Nanobody mutations against a Christensenellaceae metallopeptidase family protein

The target was a metallopeptidase family protein from Christensenellaceae bacterium: MNIDCFVSTVENLCQKLPDKIFEGLNLGIGISEEIKLHPKTKKHKAPLYIFGEYRYGIHTGCGILLYYGSFINAYPGISEELLKKKIEETLKHELMHHLETQAGERKLAIADAMRLKGYCDT

The starting binder was a nanobody (VHH), numbered here sequentially along its chain: QVQLQESGGGLVQAGGSLRLSCAASGTNLRLHPTGWYRQAPGKEREFVATINLLNITNYADSVKGRFTISRDNAKNTVYLQMNSLKPEDTAVYYCAVDLELSDEPDYWGQGTQVTVSS

Predicted starting complex, target first:
């Protein structure tokens, strides 16, 4: 699977999902051509590939990074159908992190507001 | 080596329009969040707009409805259409790309001056 096909696969998968899932994902989805290995690769017989990461910055916002190089190198001889399923699994996993982060951010904002009220009342 | 080159800045009267361009080499802008930032004299650099793979765009509140970011993948170029310009839009405008989705963009252009007169 070349990178243009990989990009099209990601775009098609996102079109099937509700728009609400992407709210607050202001950086959207980035694609790295690099291979990303897990730091624990030393302890294993084979490379531990990282396929995706949920990224957030206080100043830049939230995004998902997919490692195209990792997908291509982790699954030699895989059918295109099975590779698309691996891409889908990774994307949905990272989107779950986004949803969890949004829920956590709302809880933190409420807690901070309650603390500020406490300071002002004392 | 990633290189970004901005162009299209200049002097314009309030209410006028400008279109900035950012041409990239050494990376495919389609793959990465790319955007515009600006810095006025004596101020910190601030976010203006971004565009990503899904064509999801985000804007600073101060420019929303007046500025439009777009991308031409064939030219590997990102644009900022600036309409209804105000004197407070006066700044050096920077193109930037975020390869790592980090807290700051990884690569920056040299900047292009935009000056809006009253």
């Amino acid at each position: 699977m070349n990178i243009d096909c990989f990009v099209s696969t990601v775009e098609n998968l996102c079109q099937k999902l509700p728009d609400k899932i992407f709210e607050g994902l202001n950086l959207g989805i980035g694609i790295s051509e690099e291979i990303k290995l897990h730091p624990k690769t030393k302890k294993h017989k084979a490379p531990l590939y990282i396929f995706g990461e949920y990224r957030y910055g206080i100043h830049t916002g939230c995004g998902i990074l997919l490692y195209y190089g990792s997908f291509i190198n982790a699954y030699p001889g895989i059918s295109e159908e099975l590779l698309k399923k691996k891409i889908e699994e990774t994307l949905k996993h990272e989107l779950m992190h986004h949803l969890e982060t949004q829920a956590g951010e709302r809880k933190l904002a409420i807690a901070d507001a309650m603390r500020l009220k406490g300071y002002c009342d004392t | 080596q990633v290189q970004l080159q901005e162009s299209g800045g200049g002097l314009v009267q309030a209410g006028g329009s400008l279109r900035l361009s950012c041409a990239a080499s050494g990376t495919n802008l389609r793959l990465h969040p790319t955007g515009w930032y600006r810095q006025a004299p004596g101020k910190e650099r601030e976010f203006v707009a971004t565009i990503n793979l899904l064509n999801i765009t985000n804007y600073a509140d101060s420019v929303k409805g007046r500025f439009t970011i777009s991308r031409d993948n064939a030219k590997n170029t990102v644009y900022l259409q600036m309409n209804s310009l105000k004197p407070e839009d006066t700044a050096v405008y920077y193109c930037a790309v975020d390869l790592e989705l980090s807290d700051e963009p990884d690569y920056w252009g040299q900047g292009t001056q935009v000056t809006v007169s009253s």

All structures and binding effects described here were predicted by computation, and none was measured experimentally.

The first variant changed binder histidine 32 to tyrosine and leucine 53 to tyrosine, and it ranked lower than its parent, the starting design. In the parent, His32 in CDR1 only grazed target Ile31, while Leu53 in CDR2 packed against target Ile29. The variant had no reliable binding pose. A larger ring may have crowded the Ile29 contact, but the effects of the two mutations could not be separated.

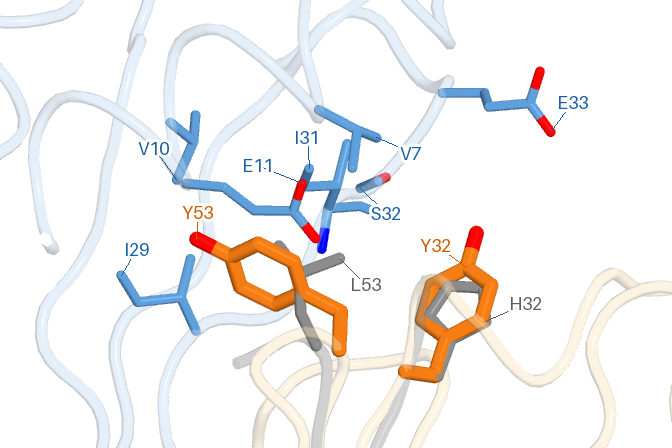
Leucine 53 to tyrosine and histidine 32 to tyrosine, overlaid on the parent's pose, with old side chains gray, new ones orange and target residues, including Ile29 and Ile31, blue. Throughout, dashed lines are the polar contacts of just the one model drawn; some don't hold up in repeat predictions, and the text doesn't count them.

Mutating binder proline 33 to alanine and aspartate 98 to asparagine was expected to reduce affinity. Pro33 in CDR1 had rested on target Leu27, whereas Asp98 in CDR3 had no consistent target contact. The variant could not be placed with confidence, so a smaller nonpolar surface against Leu27 or a looser loop remained only possible explanations.

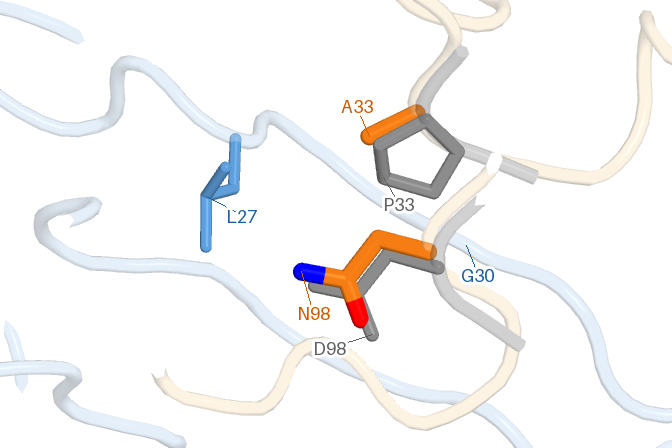
Proline 33 to alanine and aspartate 98 to asparagine, with target Leu27 and Gly30.

A variant combining threonine 50 to tyrosine with leucine 53 to tyrosine, both in the binder's CDR2, ranked lower. Thr50 had made only marginal contact with target Asn26, and Leu53 had lain against target Ile29. No dependable pose emerged. Both variants carrying Tyr53 had now fallen behind, suggesting that leucine suited this aliphatic surface better, although neither tested that mutation alone.

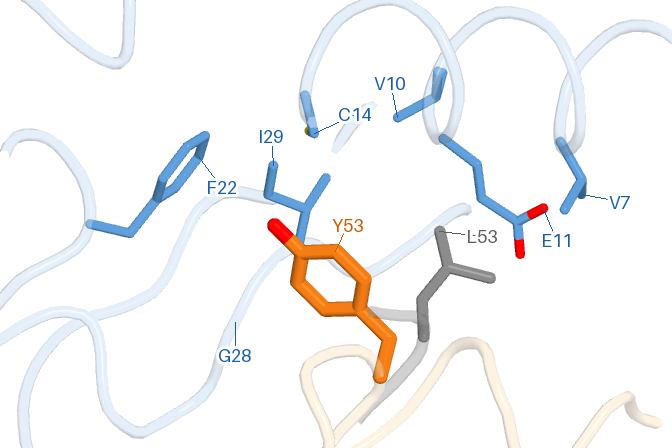
Leucine 53 to tyrosine, with target Val7, Val10, Glu11 and Ile29.

Changing binder arginine 30 to asparagine and leucine 54 to tyrosine lowered the ranking. Arg30 in CDR1 had formed a salt bridge with target Glu11 and packed against Val7. Leu54 in CDR2 had occupied a hydrophobic patch formed by target Cys14, Phe22 and Ile29. The new pose was uncertain, but asparagine lacks the charge for a salt bridge and tyrosine is larger and more polar than leucine, so either could have contributed.

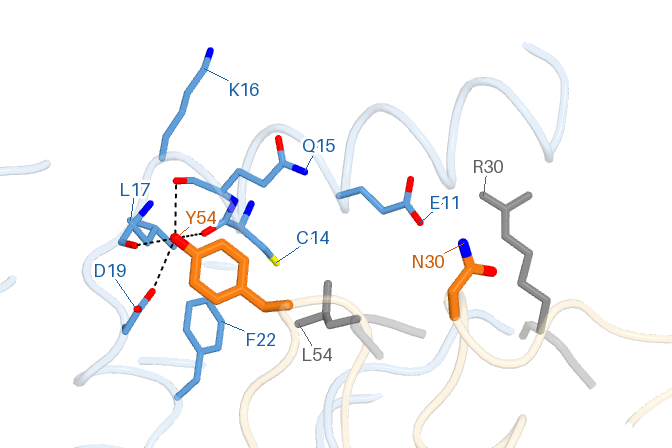
Leucine 54 to tyrosine and arginine 30 to asparagine, with target Glu11, Cys14 and Phe22.

On its own, binder leucine 54 to phenylalanine was expected to reduce affinity. The parent's packing against target Cys14, Phe22 and Ile29 gave way to a poorly defined complex. Since phenylalanine is also hydrophobic, the patch probably discriminated by size and shape, accommodating a branched chain more easily than a flat ring.

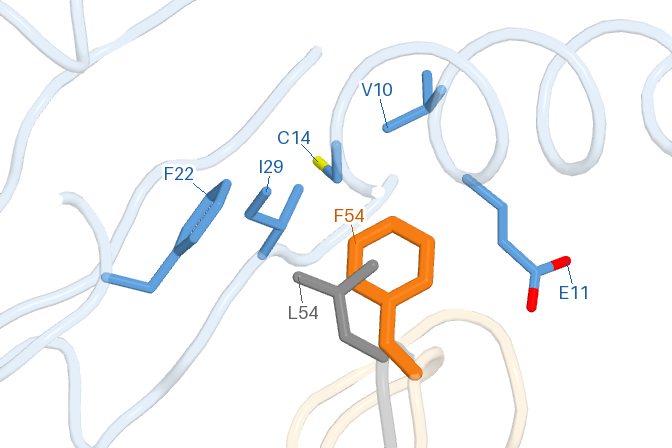
Leucine 54 to phenylalanine, with target Cys14, Phe22 and Ile29.

With binder proline 33 changed to threonine and leucine 99 to isoleucine, the design ranked lower. Pro33 had contacted target Leu27, and Leu99 in CDR3 had just brushed target Leu65. There was no trustworthy pose to compare. Like alanine, threonine may have been a poorer partner for Leu27, though again a second mutation was present.

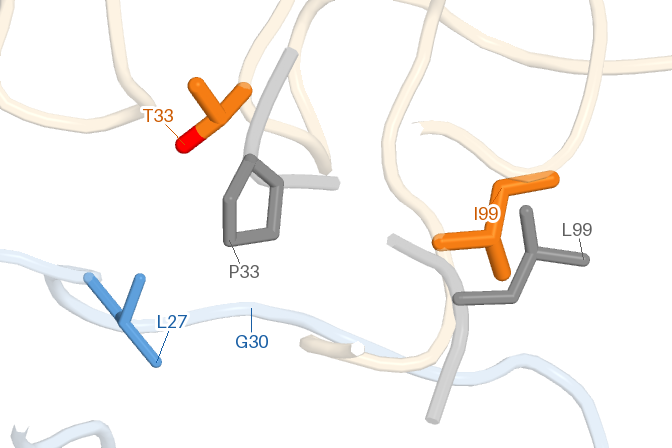
Proline 33 to threonine and leucine 99 to isoleucine, with target Leu27 and Gly30.

Mutating binder leucine 99 to tyrosine was expected to enhance affinity greatly, and this variant became the parent. Tyr99 touched target Leu65 as lightly as leucine had, so its own contacts did not explain the gain. Elsewhere, binder Asn52 acquired a hydrogen bond to the backbone of target Asn26, and binder Leu101 added packing against target Leu27 and Gly30. The tyrosine may have acted indirectly, by adjusting how CDR3 sat.

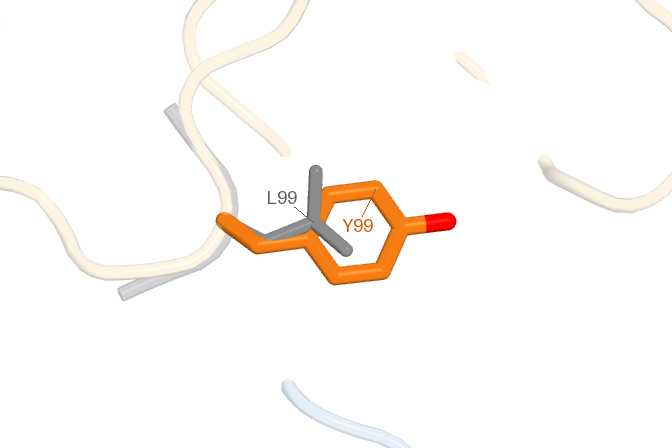
Leucine 99 to tyrosine, with no target residue near enough to be drawn.

The next variant changed glutamate 100 to arginine and aspartate 103 to serine in the binder's CDR3, and it ranked far lower than the new parent. Glu100 had held target Arg55 through a salt bridge and a backbone hydrogen bond. Asp103 had packed along the target's Gly57 to Thr60 segment, hydrogen bonding to Thr60 and to the backbone of Ile58, His59 and Thr60. The variant lacked a credible pose. Charge repulsion from Arg55 and the shorter reach of serine were both plausible causes.

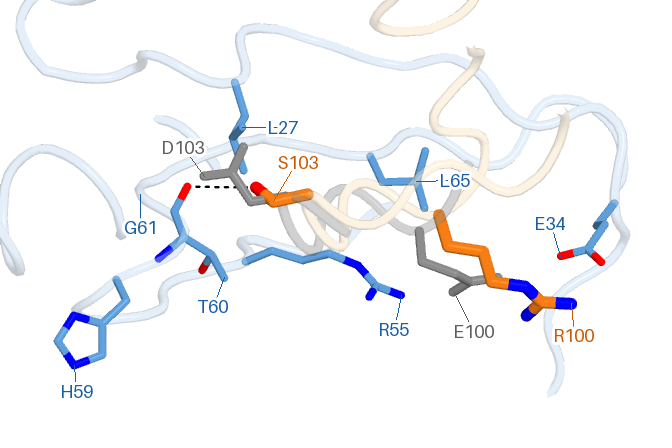
Aspartate 103 to serine and glutamate 100 to arginine, with target Glu34, Arg55, His59 and Thr60.

Binder aspartate 103 to glutamine, made alone, was expected to reduce affinity sharply. Aspartate had supplied a network of hydrogen bonds to target Ile58, His59 and Thr60, and the glutamine variant could not be positioned reliably. In this parent, the longer, neutral side chain was apparently a poor substitute for the compact carboxylate.

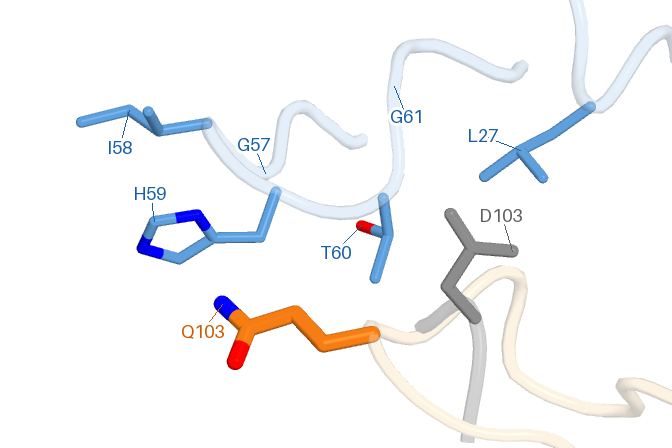
Aspartate 103 to glutamine, with target Ile58, His59 and Thr60.

Changing asparagine 58 to alanine in the binder's CDR2 gave a variant that ranked far lower. Asn58 had packed against target Asn26 and hydrogen bonded to its backbone. Ala58 kept the packing and also met target Thr60, but lost the bond. New contacts from binder Phe47 to target Thr60 and from binder Asp103 to target Leu27 did not compensate, which suggested that the bond mattered in this parent.

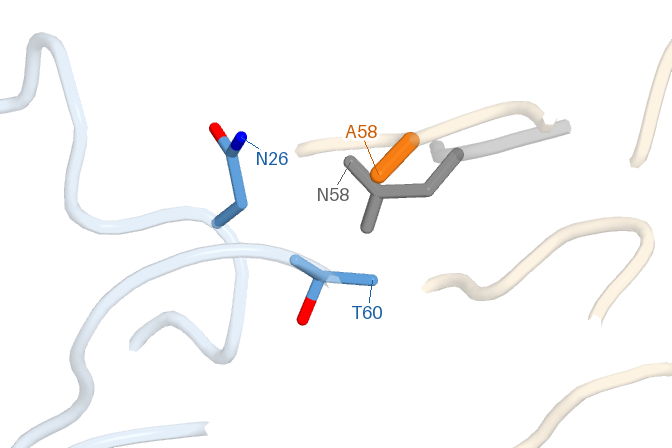
Asparagine 58 to alanine, with target Asn26 and Thr60.

At the same binder position, asparagine 58 to glutamine was expected to reduce affinity substantially. Glutamine retains the amide but carries it one carbon farther out, which may have spoiled its alignment with the backbone of target Asn26. The modelled complex was too uncertain to confirm this.

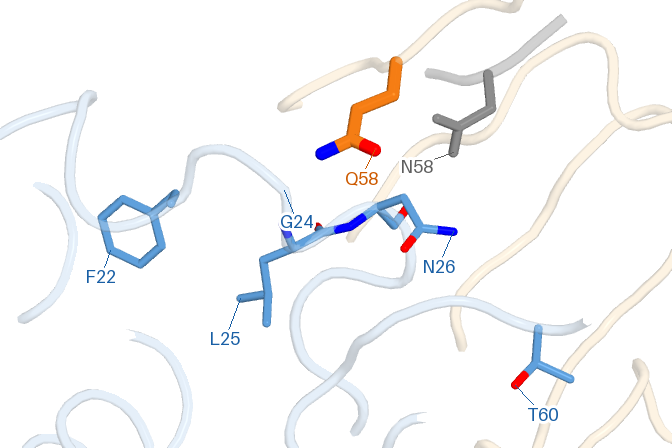
Asparagine 58 to glutamine, with target Leu25, Asn26 and Thr60.

The variant carrying binder asparagine 52 to alanine ranked lower. Asn52 in CDR2 had bonded to the backbone of target Asn26 and packed against Leu27 and Gly28, while alanine kept only the Gly28 contact. Binder Thr50 picked up a bond to that backbone and some new packing appeared, but binder Asn58 lost its bond, and Leu53 and Leu54 lost contact with target Ile31 and Ile29, respectively. Asn52 thus seemed to help position the whole loop.

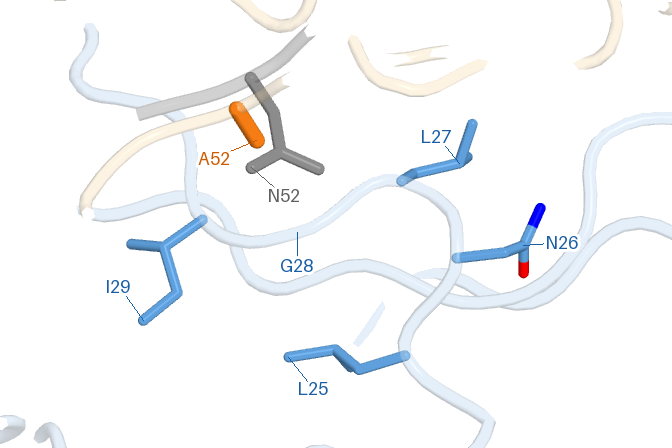
Asparagine 52 to alanine, with target Asn26, Leu27 and Gly28.

Together, binder leucine 31 to isoleucine and serine 102 to glycine were expected to reduce affinity markedly. Leu31 in CDR1 had packed against target Ile3, Ile31 and Glu33, and its backbone had hydrogen bonded to that of target Ile31. Ser102 in CDR3 had scarcely reached target Ile58. No convincing pose was found. Branching closer to the main chain might have disturbed the backbone pairing, or glycine might have made CDR3 too flexible.

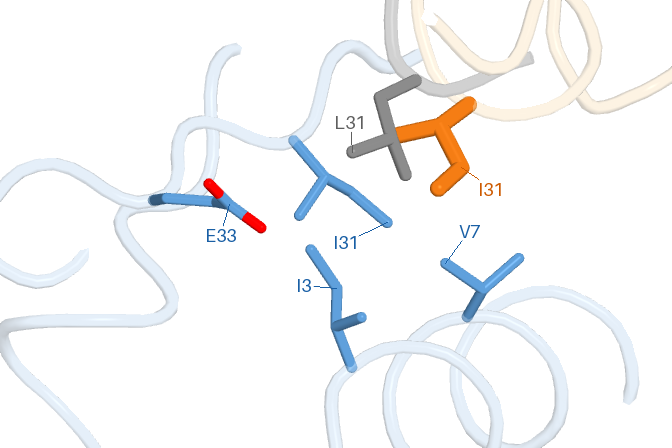
Leucine 31 to isoleucine, with target Ile3, Val7, Ile31 and Glu33.

With binder proline 33 changed to leucine and asparagine 58 to leucine, the design ranked higher, and both mutations were carried forward. Leu33 lay against target Leu27, as proline had. Leu58 gave up the hydrogen bond to target Asn26 but packed against both Asn26 and Thr60. Binder Leu53 took over contact with target Val7 from Arg30, while the bond from binder Asn52 to target Asn26 and the salt bridge from binder Glu100 to target Arg55 were lost. Added nonpolar surface may have outweighed those losses, though neither leucine could be credited individually.

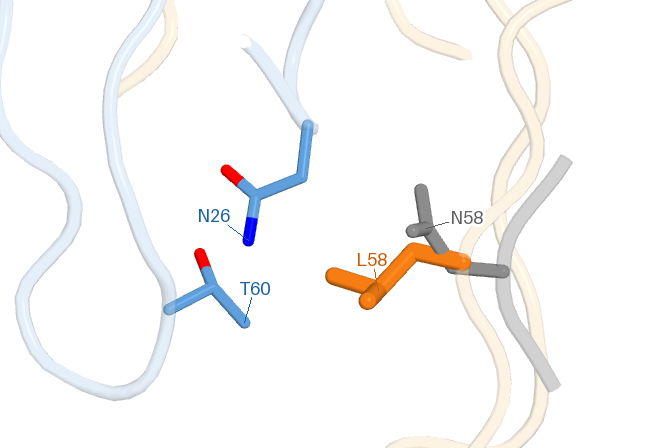
Asparagine 58 to leucine, with target Asn26 and Thr60.

Mutating leucine 101 to isoleucine and aspartate 103 to asparagine in the binder's CDR3 left the variant ranked far below the updated parent. Leu101 had nestled against target Arg55, Gly63, Ile64 and Leu65, and Asp103 had bonded to target Thr60 and the backbone of Ile58 and His59. Although both mutations were conservative, the pose became unreliable, perhaps through altered branching at 101 or the loss of charge at 103.

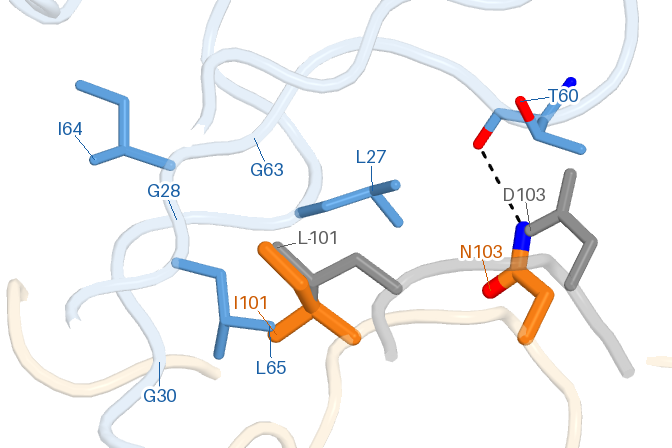
Leucine 101 to isoleucine and aspartate 103 to asparagine, with target Thr60, Gly63, Ile64 and Leu65.

Pairing binder leucine 58 to proline with aspartate 103 to glutamine was expected to enhance affinity, and the variant became the parent. Pro58 stayed against target Asn26 but left Thr60. Gln103 exchanged aspartate's contacts for packing against target Leu27 and Thr60 and a hydrogen bond to the Thr60 backbone. Binder Leu31 gained contact with target Glu33, and binder Glu100 recovered its salt bridge with target Arg55. Gln103 alone had ranked far lower in an earlier parent, so its effect appeared to depend on its surroundings; possibly proline left it room beside Thr60.

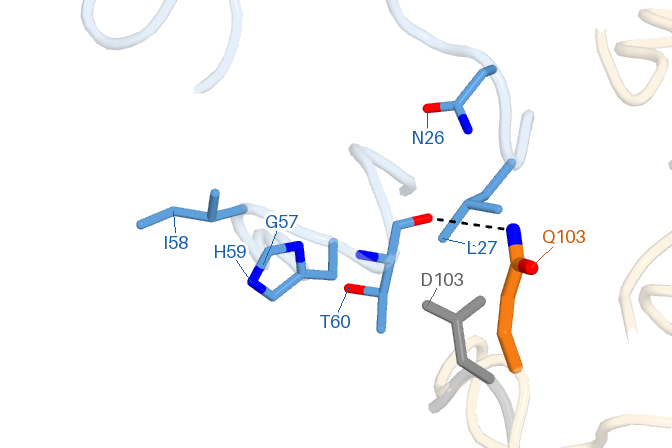
Aspartate 103 to glutamine, with target Leu27, Ile58, His59 and Thr60.

A variant with binder leucine 54 changed to methionine and proline 58 to tyrosine ranked far lower. Met54 still met target Cys14, Phe22 and Ile29, and Tyr58 still met target Asn26, so the direct contacts offered no explanation. Binder Ile56 shifted from target Asn26 to Phe22, while binder Leu31 and Asn52 lost packing against target Ile31 and Leu27, respectively. The new side chains may have unseated the surrounding loops.

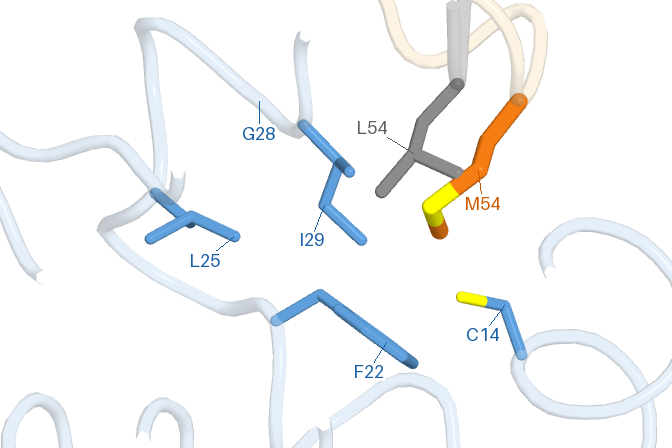
Leucine 54 to methionine, with target Cys14, Phe22 and Ile29.

Changing binder leucine 33 to methionine and asparagine 52 to valine was expected to reduce affinity greatly. Both positions remained against target Leu27, and Val52 also kept the contact with target Gly28. Binder Leu101, however, traded target Arg55 for Leu27, and binder Leu53 and Pro58 lost their packing against target Val7 and Asn26, respectively. The cost seemed to lie in these wider shifts, and the parent was retained.

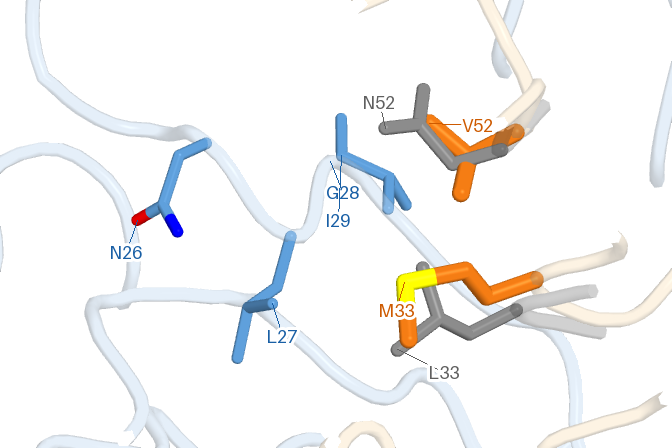
Asparagine 52 to valine and leucine 33 to methionine, with target Asn26, Leu27, Gly28 and Ile29.

The best design overall carried proline 33 to leucine, asparagine 58 to proline, leucine 99 to tyrosine and aspartate 103 to glutamine. It ranked far higher than the starting design, and its interface was predicted with confidence.

Its sequence was: QVQLQESGGGLVQAGGSLRLSCAASGTNLRLHLTGWYRQAPGKEREFVATINLLNITPYADSVKGRFTISRDNAKNTVYLQMNSLKPEDTAVYYCAVDYELSQEPDYWGQGTQVTVSS

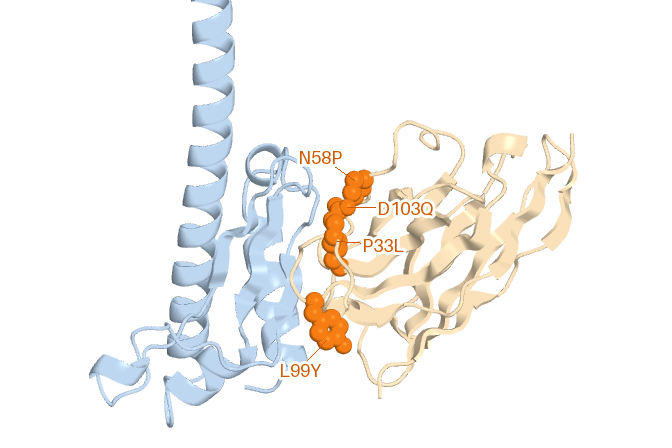
The whole final complex, with the target pale blue, the binder pale orange and side chains that differ from the start shown as orange spheres.

Overall, the predictions favored a binder that covered this target's nonpolar patches with leucines. In the final design, binder Leu31 lay on target Ile3 and Ile31, Leu33 on Leu27, Leu53 on Val7, Ile29 and Ile31, Leu54 on Cys14, Phe22 and Ile29, and Leu101 on the Gly63 to Leu65 strand. Complementary charges accompanied this packing, with binder Arg30 facing target Glu11 and binder Glu100 facing target Arg55. The predictions also favored asparagine at binder position 52, beside target Leu27 and Gly28, and tyrosine at 99, despite its minimal direct contact. Binder positions 58 and 103 appeared to depend on context, with proline and glutamine the best-ranked pair around target Asn26 and Thr60.

Single mutations argued against phenylalanine at binder position 54, alanine at 52, and alanine or glutamine at 58. With less certainty, because they came only in pairs, the predictions also disfavored tyrosine at 53 or 54, isoleucine at 31 or 101, methionine at 33 or 54, and removing the charge at 30 or reversing it at 100.